# An antibody Fv against the methyltransferase RsmD

The binder covers a surface made of an acidic helical stretch, the glycine-rich loop that follows it, and a neighbouring segment that mixes hydrophobic and polar side chains. This surface belongs to RsmD, a 16S rRNA (guanine(966)-N(2))-methyltransferase from Chloroflexota.

Target sequence: MGTQISGGKDRGRRLYSVSADIRPTSQKLRLAIFSILSFLPDSPRVLDLYAGSGTFGLEALSRGAAHADFVEVNARLCKIIHMNIKLLGYQDRAKVIKTKVERSFDTLLTEYEDNFGGHDGGYDLVFLDPPYKNNPWEEVLGNPVWDVLMKPSGVLIAEHSTEMVLKDYYNKLICRQNRNYGDSSITIFKLSAN

Starting Fv: VH: DVKLQESGGGLVQPGGSLKLSCAASGFTFSKFDMSWVRQTPEKRLEWVAYIDSKGGTTYYPDTVKGRFTISRDNAKNTLYLQMNSLKEDTAMYYCARLFNGRSYRFYFRVWGAGTTVTVSS VL: DIQMTQSPSSLSASLGGKVTITCKASQDIGKYLAWYQHKPGKGPRLLIHYAYLLKPGIPSRFSGSGSGRDYSFSISNLEPEDIATYYCLQFESGATFGGGTKLEIK

Here is the predicted structure of the unmutated complex.
């Protein structure tokens, strides 16, 4: 059973996936995440960390994102993301970065520099859903690069186990909202004013 | 390939003036903030001027403020440093392309090979 | 102004060995720190930024670490091409270089 795009121009399209996928995301949680897209500037730039088969970033593209970057360490999953990008025709608006998230930041900063000259760029929306076995929160969320890689008006959405209580802040990120959806929760961060 | 080429160094008397140039190629010059950095004879590195991509904002450390002026001509892909009232300013001067991390957080990602300025009586 | 104290000012090491250079900031700089290599006749080269992020093309024998006010840079498996002067740079507020470390291979 492959994941279907739930909204936007590709609504109803079925994506390639791996057979052992995985923890099902609540329908309510998915709807809450994608409702946030309606509050972003038109044609947002999106970053999908721990992308898996790319469901989040592809859904964002279907719903009008101008660009999506996917960070995924697993070569087989990267191939699946590429196949889905081709299936939906997003080759010019998507990029797959095969690396660990913790090691992706130099690549992302280089692309920021190449595309924007070192300022006025960044992502409108960052999404991360790391494997629960890892505890990446301090290293990833506490990274100082977010003050560059996120636009000042940008939003970072962390999907995590409801049992995991994230801090009110991580370096440049401050929690604005937390929502529980059964065993899974999202925490929404914005850049601090300073 | 990205290249920065400094020129205009030389020997100058104390109190004199000199204008350095830096020719940029291999990138869209008008997208990038730029800087001058110098290396003293004691091998210390000192940032001496900053200019934003449009030329509207400049910054200087106290050691050169009022004496040095950074400018740019985006149509010619050229960065300049006008140095006046020269004194303890003997150094190798480097042109540098910046990464601007917002809130005055910038560092130097691409450097030229430098041009030497010698201030001697 | 944020001051940077880099140690040592010079050192000698054997090929294949390991060296460590330190920088201490006068205040917390939040990992806004870079490491540069400088060889005579060339411009400085960025090796590491954000305290630990290795630039593409830089060998993995170079590494950086630290937080707060205290930062370290290491080179393992030293090669002849590593003969250079190394500098840290804080970029939390403005730009301040450390005093530099001249590395020689004996």
């Amino acid at each position: 059973m492959g994941t279907q795009i739930s909204g936007g121009k590709d609504r109803g399209r079925r994506l390639y996936s791996v057979s052992a996928d995985i923890r099902p995301t609540s329908q309510k949680l998915r709807l809450a995440i994608f409702s946030i897209l309606s509050f972003l500037p038109d044609s947002p730039r999106v970053l999908d960390l721990y992308a898996g088969s790319g469901t989040f970033g592809l859904e964002a593209l279907s719903r009008g994102a101008a660009h999506a970057d996917f960070v995924e360490v697993n070569a087989r999953l990267c191939k699946i993301i590429h196949m889905n990008i081709k299936l939906l025709g997003y080759q010019d608006r998507a990029k797959v970065i095969k690396t660990k998230v913790e090691r992706s930041f130099d690549t992302l900063l280089t692309e920021y520099e190449d595309n924007f000259g070192g300022h006025d760029g960044g992502y409108d929306l960052v999404f991360l859903d790391p494997p629960y076995k890892n505890n990446p929160w301090e290293e990833v969320l506490g990274n100082p690069v977010w003050d560059v890689l996120m636009k000042p008006s940008g939003v970072l959405i962390a999907e995590h186990s409801t049992e995991m209580v994230l801090k009110d802040y991580y370096n440049k990120l401050i929690c604005r909202q937390n929502r529980n959806y059964g065993d899974s929760s999202i925490t929404i961060f914005k850049l601090s004013a300073n | 390939d990205v290249k920065l080429q400094e020129s205009g160094g030389g020997l100058v008397q104390p109190g004199g003036s000199l204008k350095l140039s830096c020719a940029a190629s291999g990138f869209t010059f008008s997208k990038f903030d730029m800087s001058w950095v110098r290396q003293t004879p004691e091998k210390r590195l000192e940032w001496v001027a900053y200019i934003d991509s449009k030329g509207g904002t400049t910054y200087y450390p106290d050691t050169v403020k009022g004496r040095f002026t950074i400018s740019r001509d985006n149509a010619k892909n050229t960065l300049y440093l006008q140095m006046n009232s020269l004194k303890e300013d003997t150094a190798m001067y480097y042109c540098a392309r910046l990464f601007n991390g917002r809130s005055y957080r910038f560092y130097f990602r691409v450097w030229g090979a430098g041009t030497t300025v010698t201030v001697s009586s | 102004d944020i001051q940077m104290t880099q140690s040592p000012s010079s050192l000698s090491a054997s090929l294949g060995g390991k060296v460590t250079i330190t920088c201490k900031a006068s205040q917390d700089i939040g990992k806004y720190l870079a490491w540069y290599q400088h060889k005579p006749g060339k411009g400085p080269r960025l090796l590491i930024h954000y305290a630990y992020l290795l630039k593409p093309g830089i060998p993995s024998r170079f590494s950086g670490s630290g937080s707060g006010r205290d930062y370290s840079f290491s080179i393992s498996n030293l090669e002849p091409e590593d003969i250079a002067t190394y500098y840290c740079l804080q970029f939390e507020s403005g730009a301040t270089f450390g005093g530099g470390t001249k590395l020689e291979i004996k």

All structures and outcomes here are computed, and none comes from a laboratory measurement. Binder residues are marked HC (heavy chain) or LC (light chain), and unmarked residues belong to the target. Numbering runs sequentially along each chain and follows no antibody scheme. Each mutant is built on, and compared with, the incumbent, meaning the best design up to that point.

## The heavy chain around Asp147 and His119

HC R105N, in CDR-H3, is predicted to be severely damaging. HC Arg105 forms a salt bridge with Asp147 while lying close to the like-charged Lys172. The mutant has no reliable modelled pose, so its contacts cannot be read. Losing a positive partner for Asp147 may matter in this background, as may the effect of asparagine on the loop's shape.

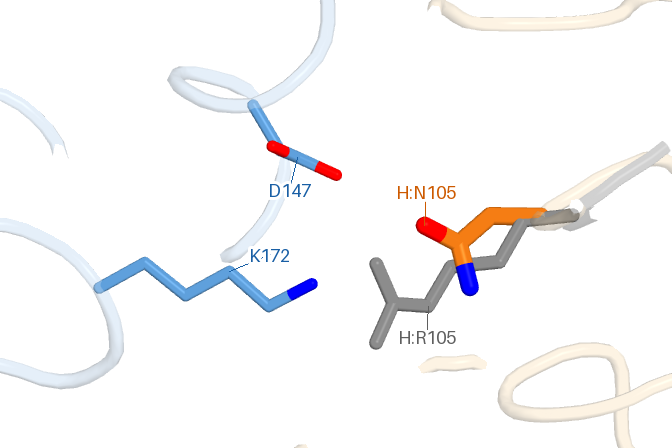
HC R105N is shown beside Asp147 and Lys172, with the old side chain in gray, the new one in orange and target residues in blue. The close-ups each come from a single predicted structure, whose polar contacts are dashed; the discussion ignores those that don't recur across predictions.

HC S53Q, in CDR-H2, is predicted to be harmless but brings no gain. The serine hydrogen-bonds to His119, whereas the longer glutamine rests against it. One modest contact seems to substitute for another, and the starting design remains the incumbent.

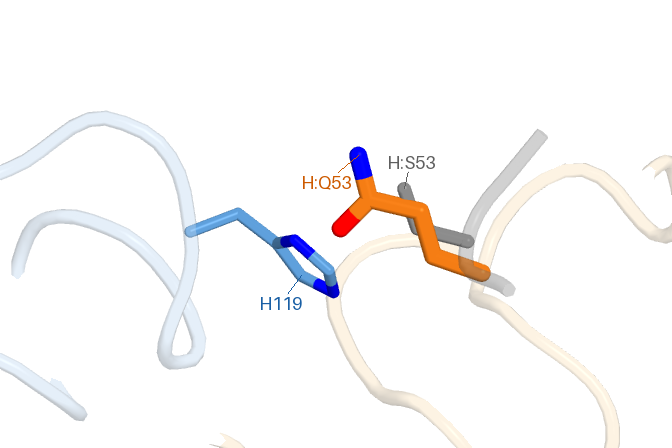
HC S53Q is shown next to His119.

HC G101R outperforms the starting design in silico. The CDR-H3 glycine only grazes Asp147 and Val148. Arginine packs against Tyr112, Val148 and Pro152, and hydrogen-bonds to Tyr112 and the backbone of His119, Gly121, Val148 and Met150. Its neighbour HC Arg102 gives up backbone bonds to Gly121, Asp147 and Val148 but gains a salt bridge with Asp147. LC Tyr32 and LC Tyr52 add bonds to the backbone of Pro144 and Glu102, respectively.

The gain probably reflects how well a long side chain tipped with hydrogen-bond donors suits a pocket lined with backbone carbonyls. This mutant becomes the incumbent.

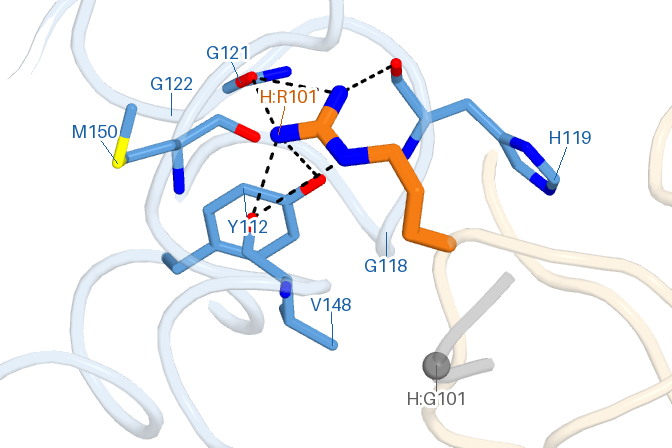
HC G101R is shown among Tyr112, His119, Gly121, Val148 and Met150.

HC Y104K, further along CDR-H3, underperforms in silico and is set aside. The tyrosine only brushes Asn194, and lysine makes no lasting contact with the target. However, HC Asp33 stops packing on His119, and HC Arg101 loses its bond to that residue's backbone. The tyrosine may therefore act indirectly, by holding the loop in position.

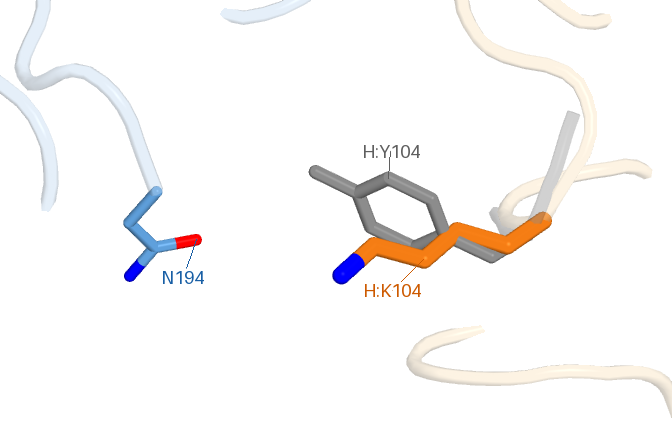
HC Y104K is shown near Asn194.

## Contacts along the Glu113 helix

HC R109K/LC Y50Q is predicted to be very harmful. In the incumbent, HC Arg109 of CDR-H3 hydrogen-bonds to Thr110 and both packs and forms a salt bridge with Glu113. LC Tyr50 of CDR-L2 covers Leu109, Pro144 and Val145. No dependable pose emerges for the mutant. Lysine keeps the charge but lacks arginine's broad hydrogen-bonding head, and glutamine is a poor match for a hydrophobic patch, so either replacement could be responsible.

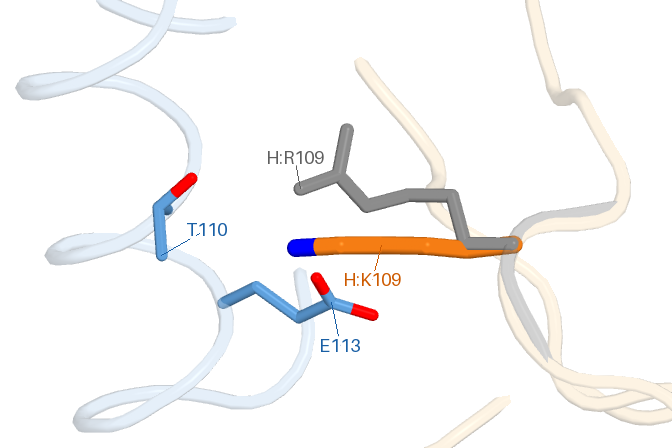
HC R109K is shown with Thr110 and Glu113, with the mutant laid onto the earlier design's pose.

HC L98T/Y104G also underperforms in silico by a wide margin. HC residue 98, in CDR-H3, hardly reaches Glu113 as either leucine or threonine, and glycine at HC 104 has no stable target contact. HC Arg101 shifts onto Asp147, packing against it and forming a salt bridge, while losing its packing on Tyr112 and its backbone bonds to His119 and Gly121. HC Phe99 gains contact with Gly118. The pattern suggests a rearranged loop, although the two replacements cannot be judged separately.

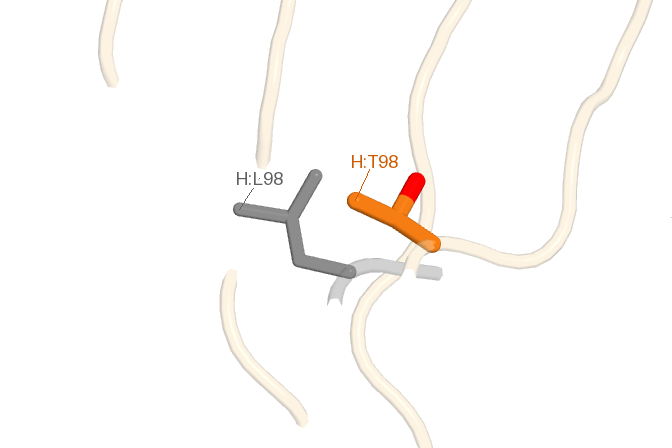
HC L98T is shown with no target residue close enough to be drawn.

For HC F32H, in CDR-H1, the prediction is heavy damage. Both rings pack against Glu113 and Gly117, so the contacts do not explain the result. The smaller, more polar histidine may simply fill this spot less well.

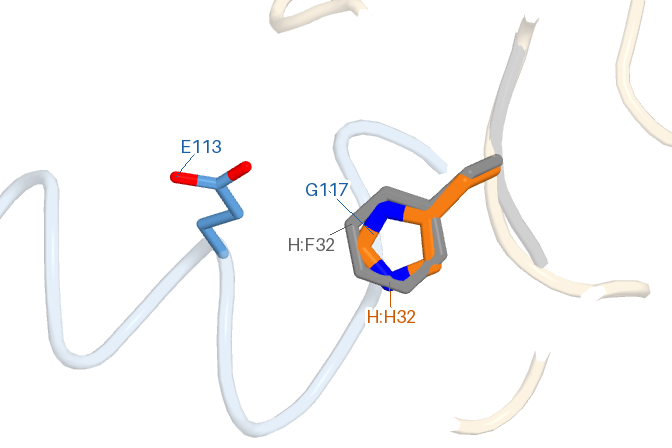
HC F32H is shown against Glu113 and Gly117.

HC R97I/LC Y32W is predicted to be strongly damaging. HC Arg97, at the base of CDR-H3, forms a salt bridge with Glu113. LC Tyr32, in CDR-L1, packs on Pro144 and Lys172 and hydrogen-bonds to the Pro144 backbone. Isoleucine cannot pair with a carboxylate, and tryptophan is bulkier than tyrosine and has no hydroxyl. The mutant cannot be placed on the target with confidence, and this pairing alone does not reveal which change matters.

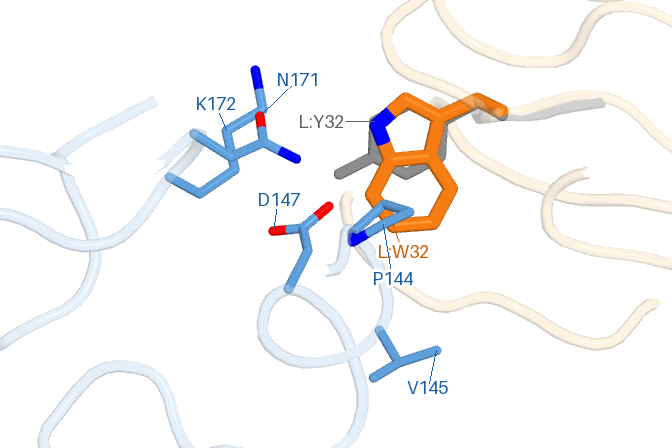
LC Y32W is shown near Pro144, Asp147 and Lys172, with the mutant superimposed on the earlier design's pose.

HC R109L/LC H49E falls far below the incumbent in silico. Leucine still packs on Glu113 but loses the arginine's salt bridge and its bond to Thr110. The framework residue LC His49 hydrogen-bonds to Asp106 and packs on Leu109. Glutamate keeps only the packing and brings a negative charge close to Glu113.

HC Arg97 also loses its salt bridge, HC Phe32 moves from Glu113 to Phe116, and LC Tyr32 loses its bond to Pro144. New hydrogen bonds from HC Tyr107 to Glu113 and from LC Lys55 to Thr110 apparently do not compensate. A likely reading is that this acidic helix is poorly served by removing a positive charge while adding a negative one.

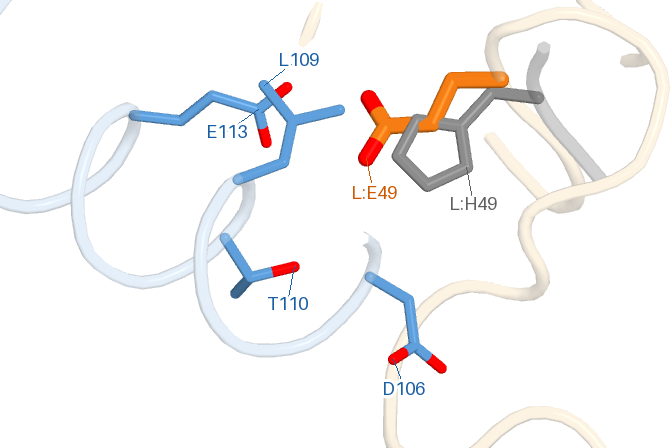
LC H49E is shown with Asp106, Leu109, Thr110 and Glu113.

## Tyrosines and the loops they face

HC Y104F is predicted to be highly harmful, although it removes only a hydroxyl. Phenylalanine keeps no steady contact where tyrosine skims Asn194. HC Asp33 loses its packing on His119, and HC Arg101 loses both its packing on Tyr112 and its bond to the His119 backbone. Bonds gained by HC Ser53 to His119, and by HC Arg102 to the backbone of Asp147 and Met150, seem not to offset this. Every mutant that replaces HC Tyr104 disturbs HC Arg101, which suggests that the whole tyrosine, hydroxyl included, helps organize CDR-H3.

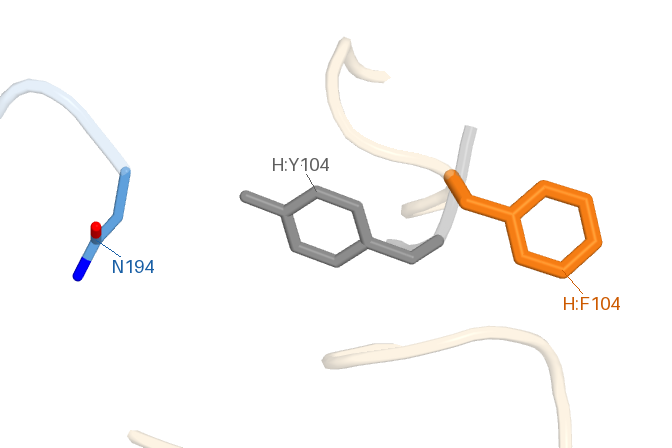
HC Y104F is shown near Asn194.

LC Y32W on its own badly underperforms in silico and again yields no trustworthy pose. This replacement is thus enough to cause a large predicted loss, and the effect of HC R97I remains unknown. The space between Pro144 and Lys172 probably suits tyrosine's size and hydroxyl better than it suits an indole.

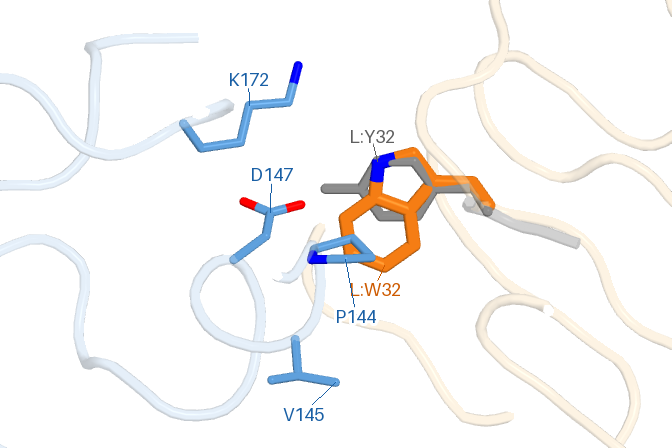
LC Y32W is shown with Pro144, Val145, Asp147 and Lys172, with the mutant overlaid on the earlier design's pose.

HC D33T/LC Y52D is predicted to do severe damage. HC Asp33, in CDR-H1, packs and hydrogen-bonds with His119, while LC Tyr52, in CDR-L2, bonds to Asn143 and the Glu102 backbone. The mutant's placement is too uncertain to interpret. Threonine removes a carboxylate from beside the histidine, and aspartate puts a short, negative side chain near Glu102. Either could contribute.

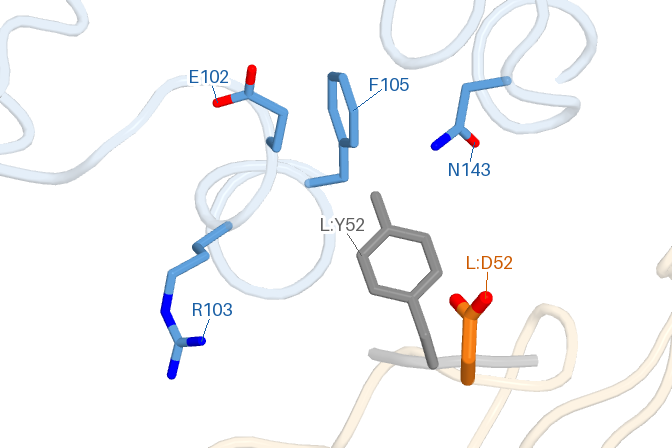
LC Y52D is shown near Glu102, Phe105 and Asn143, with the mutant laid onto the earlier design's pose.

## The rim at Asp106, Asn171 and Lys172

LC G30N/P56N is predicted to be advantageous. In CDR-L1, glycine lies just within reach of Pro144 and Asn171, whereas asparagine hydrogen-bonds to Asn171. In CDR-L2, proline only packs on Asp106, whereas asparagine bonds to Asp106 and Thr107 and also engages Asp106 through its backbone, which has the amide hydrogen that proline lacks.

LC Tyr32 gains a bond to Asp147, and LC Tyr52 loses its bond to Glu102. Neutral amides appear to suit this polar rim, though neither replacement can be credited alone. Both join HC G101R in the new incumbent.

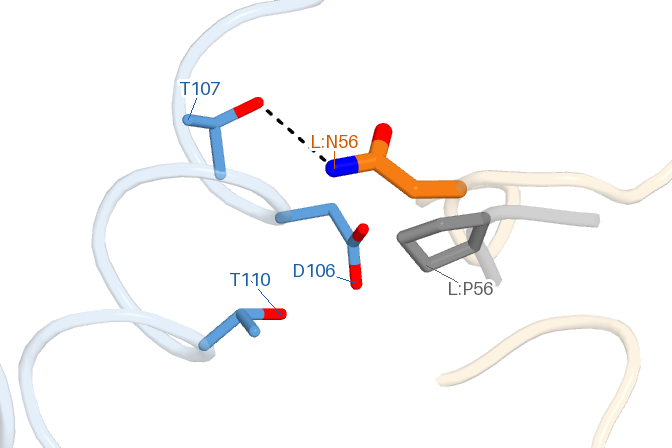
LC P56N is shown beside Asp106, Thr107 and Thr110.

HC R105G outperforms that incumbent in silico and is kept. Glycine makes no persistent target contact, so the arginine's salt bridge with Asp147 and its proximity to Lys172 both disappear. HC Arg101 takes up both, while giving up hydrogen bonds to Tyr112 and the backbone of Gly121 and Val148. HC Lys31 gains a bond to the Asp114 backbone.

The contrast with HC R105N may come from the background, since HC Arg101 is now present to pair with Asp147. Glycine may also allow a loop shape that asparagine does not. These mutants cannot distinguish the two explanations.

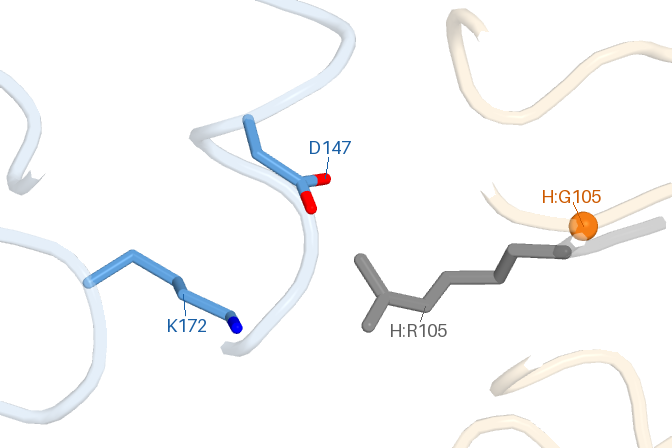
HC R105G is shown with Asp147 and Lys172.

## The resulting interface

The best design overall carries HC G101R/R105G and LC G30N/P56N. It far outperforms the starting Fv in silico, and its interface is modelled with confidence.

Final Fv: VH: DVKLQESGGGLVQPGGSLKLSCAASGFTFSKFDMSWVRQTPEKRLEWVAYIDSKGGTTYYPDTVKGRFTISRDNAKNTLYLQMNSLKEDTAMYYCARLFNRRSYGFYFRVWGAGTTVTVSS VL: DIQMTQSPSSLSASLGGKVTITCKASQDINKYLAWYQHKPGKGPRLLIHYAYLLKNGIPSRFSGSGSGRDYSFSISNLEPEDIATYYCLQFESGATFGGGTKLEIK

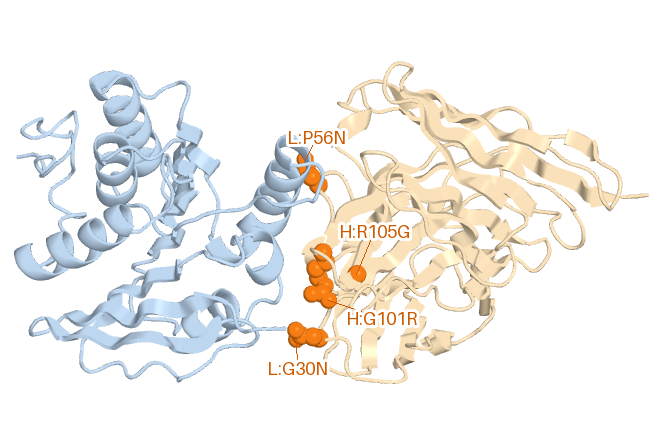
The whole final complex is shown with the target in pale blue, the binder in pale orange and the side chains that differ from the start as orange spheres.

The predictions favor positive charge facing the target's acidic residues: HC Arg97 and HC Arg109 at Glu113, LC Lys55 at Asp106, and HC Arg101 at Asp147. The backbone-lined pocket around Gly121, Val148 and Met150 also suits an arginine, supplied in the final model by HC Arg102. With HC Arg101 in place, HC 105 does better as glycine than as arginine.

The hydrophobic patch of Leu109, Tyr112, Pro144, Val145 and Val148 is covered by the rings of HC Phe99 and LC Tyr50. The predictions also favor phenylalanine at HC 32 and tyrosine at LC 32 and HC 104, where even similar aromatics fare poorly. The rim suits hydrogen-bonding side chains, with the asparagines at LC 30 and LC 56 favored as a pair, and HC 53 accepts serine or glutamine.

On evidence from paired replacements only, it is prudent to avoid acidic side chains near Glu102 or Glu113 and to keep the arginines that flank Glu113. A residue with little target contact should not be assumed free to change, since it may support the loop that does the binding.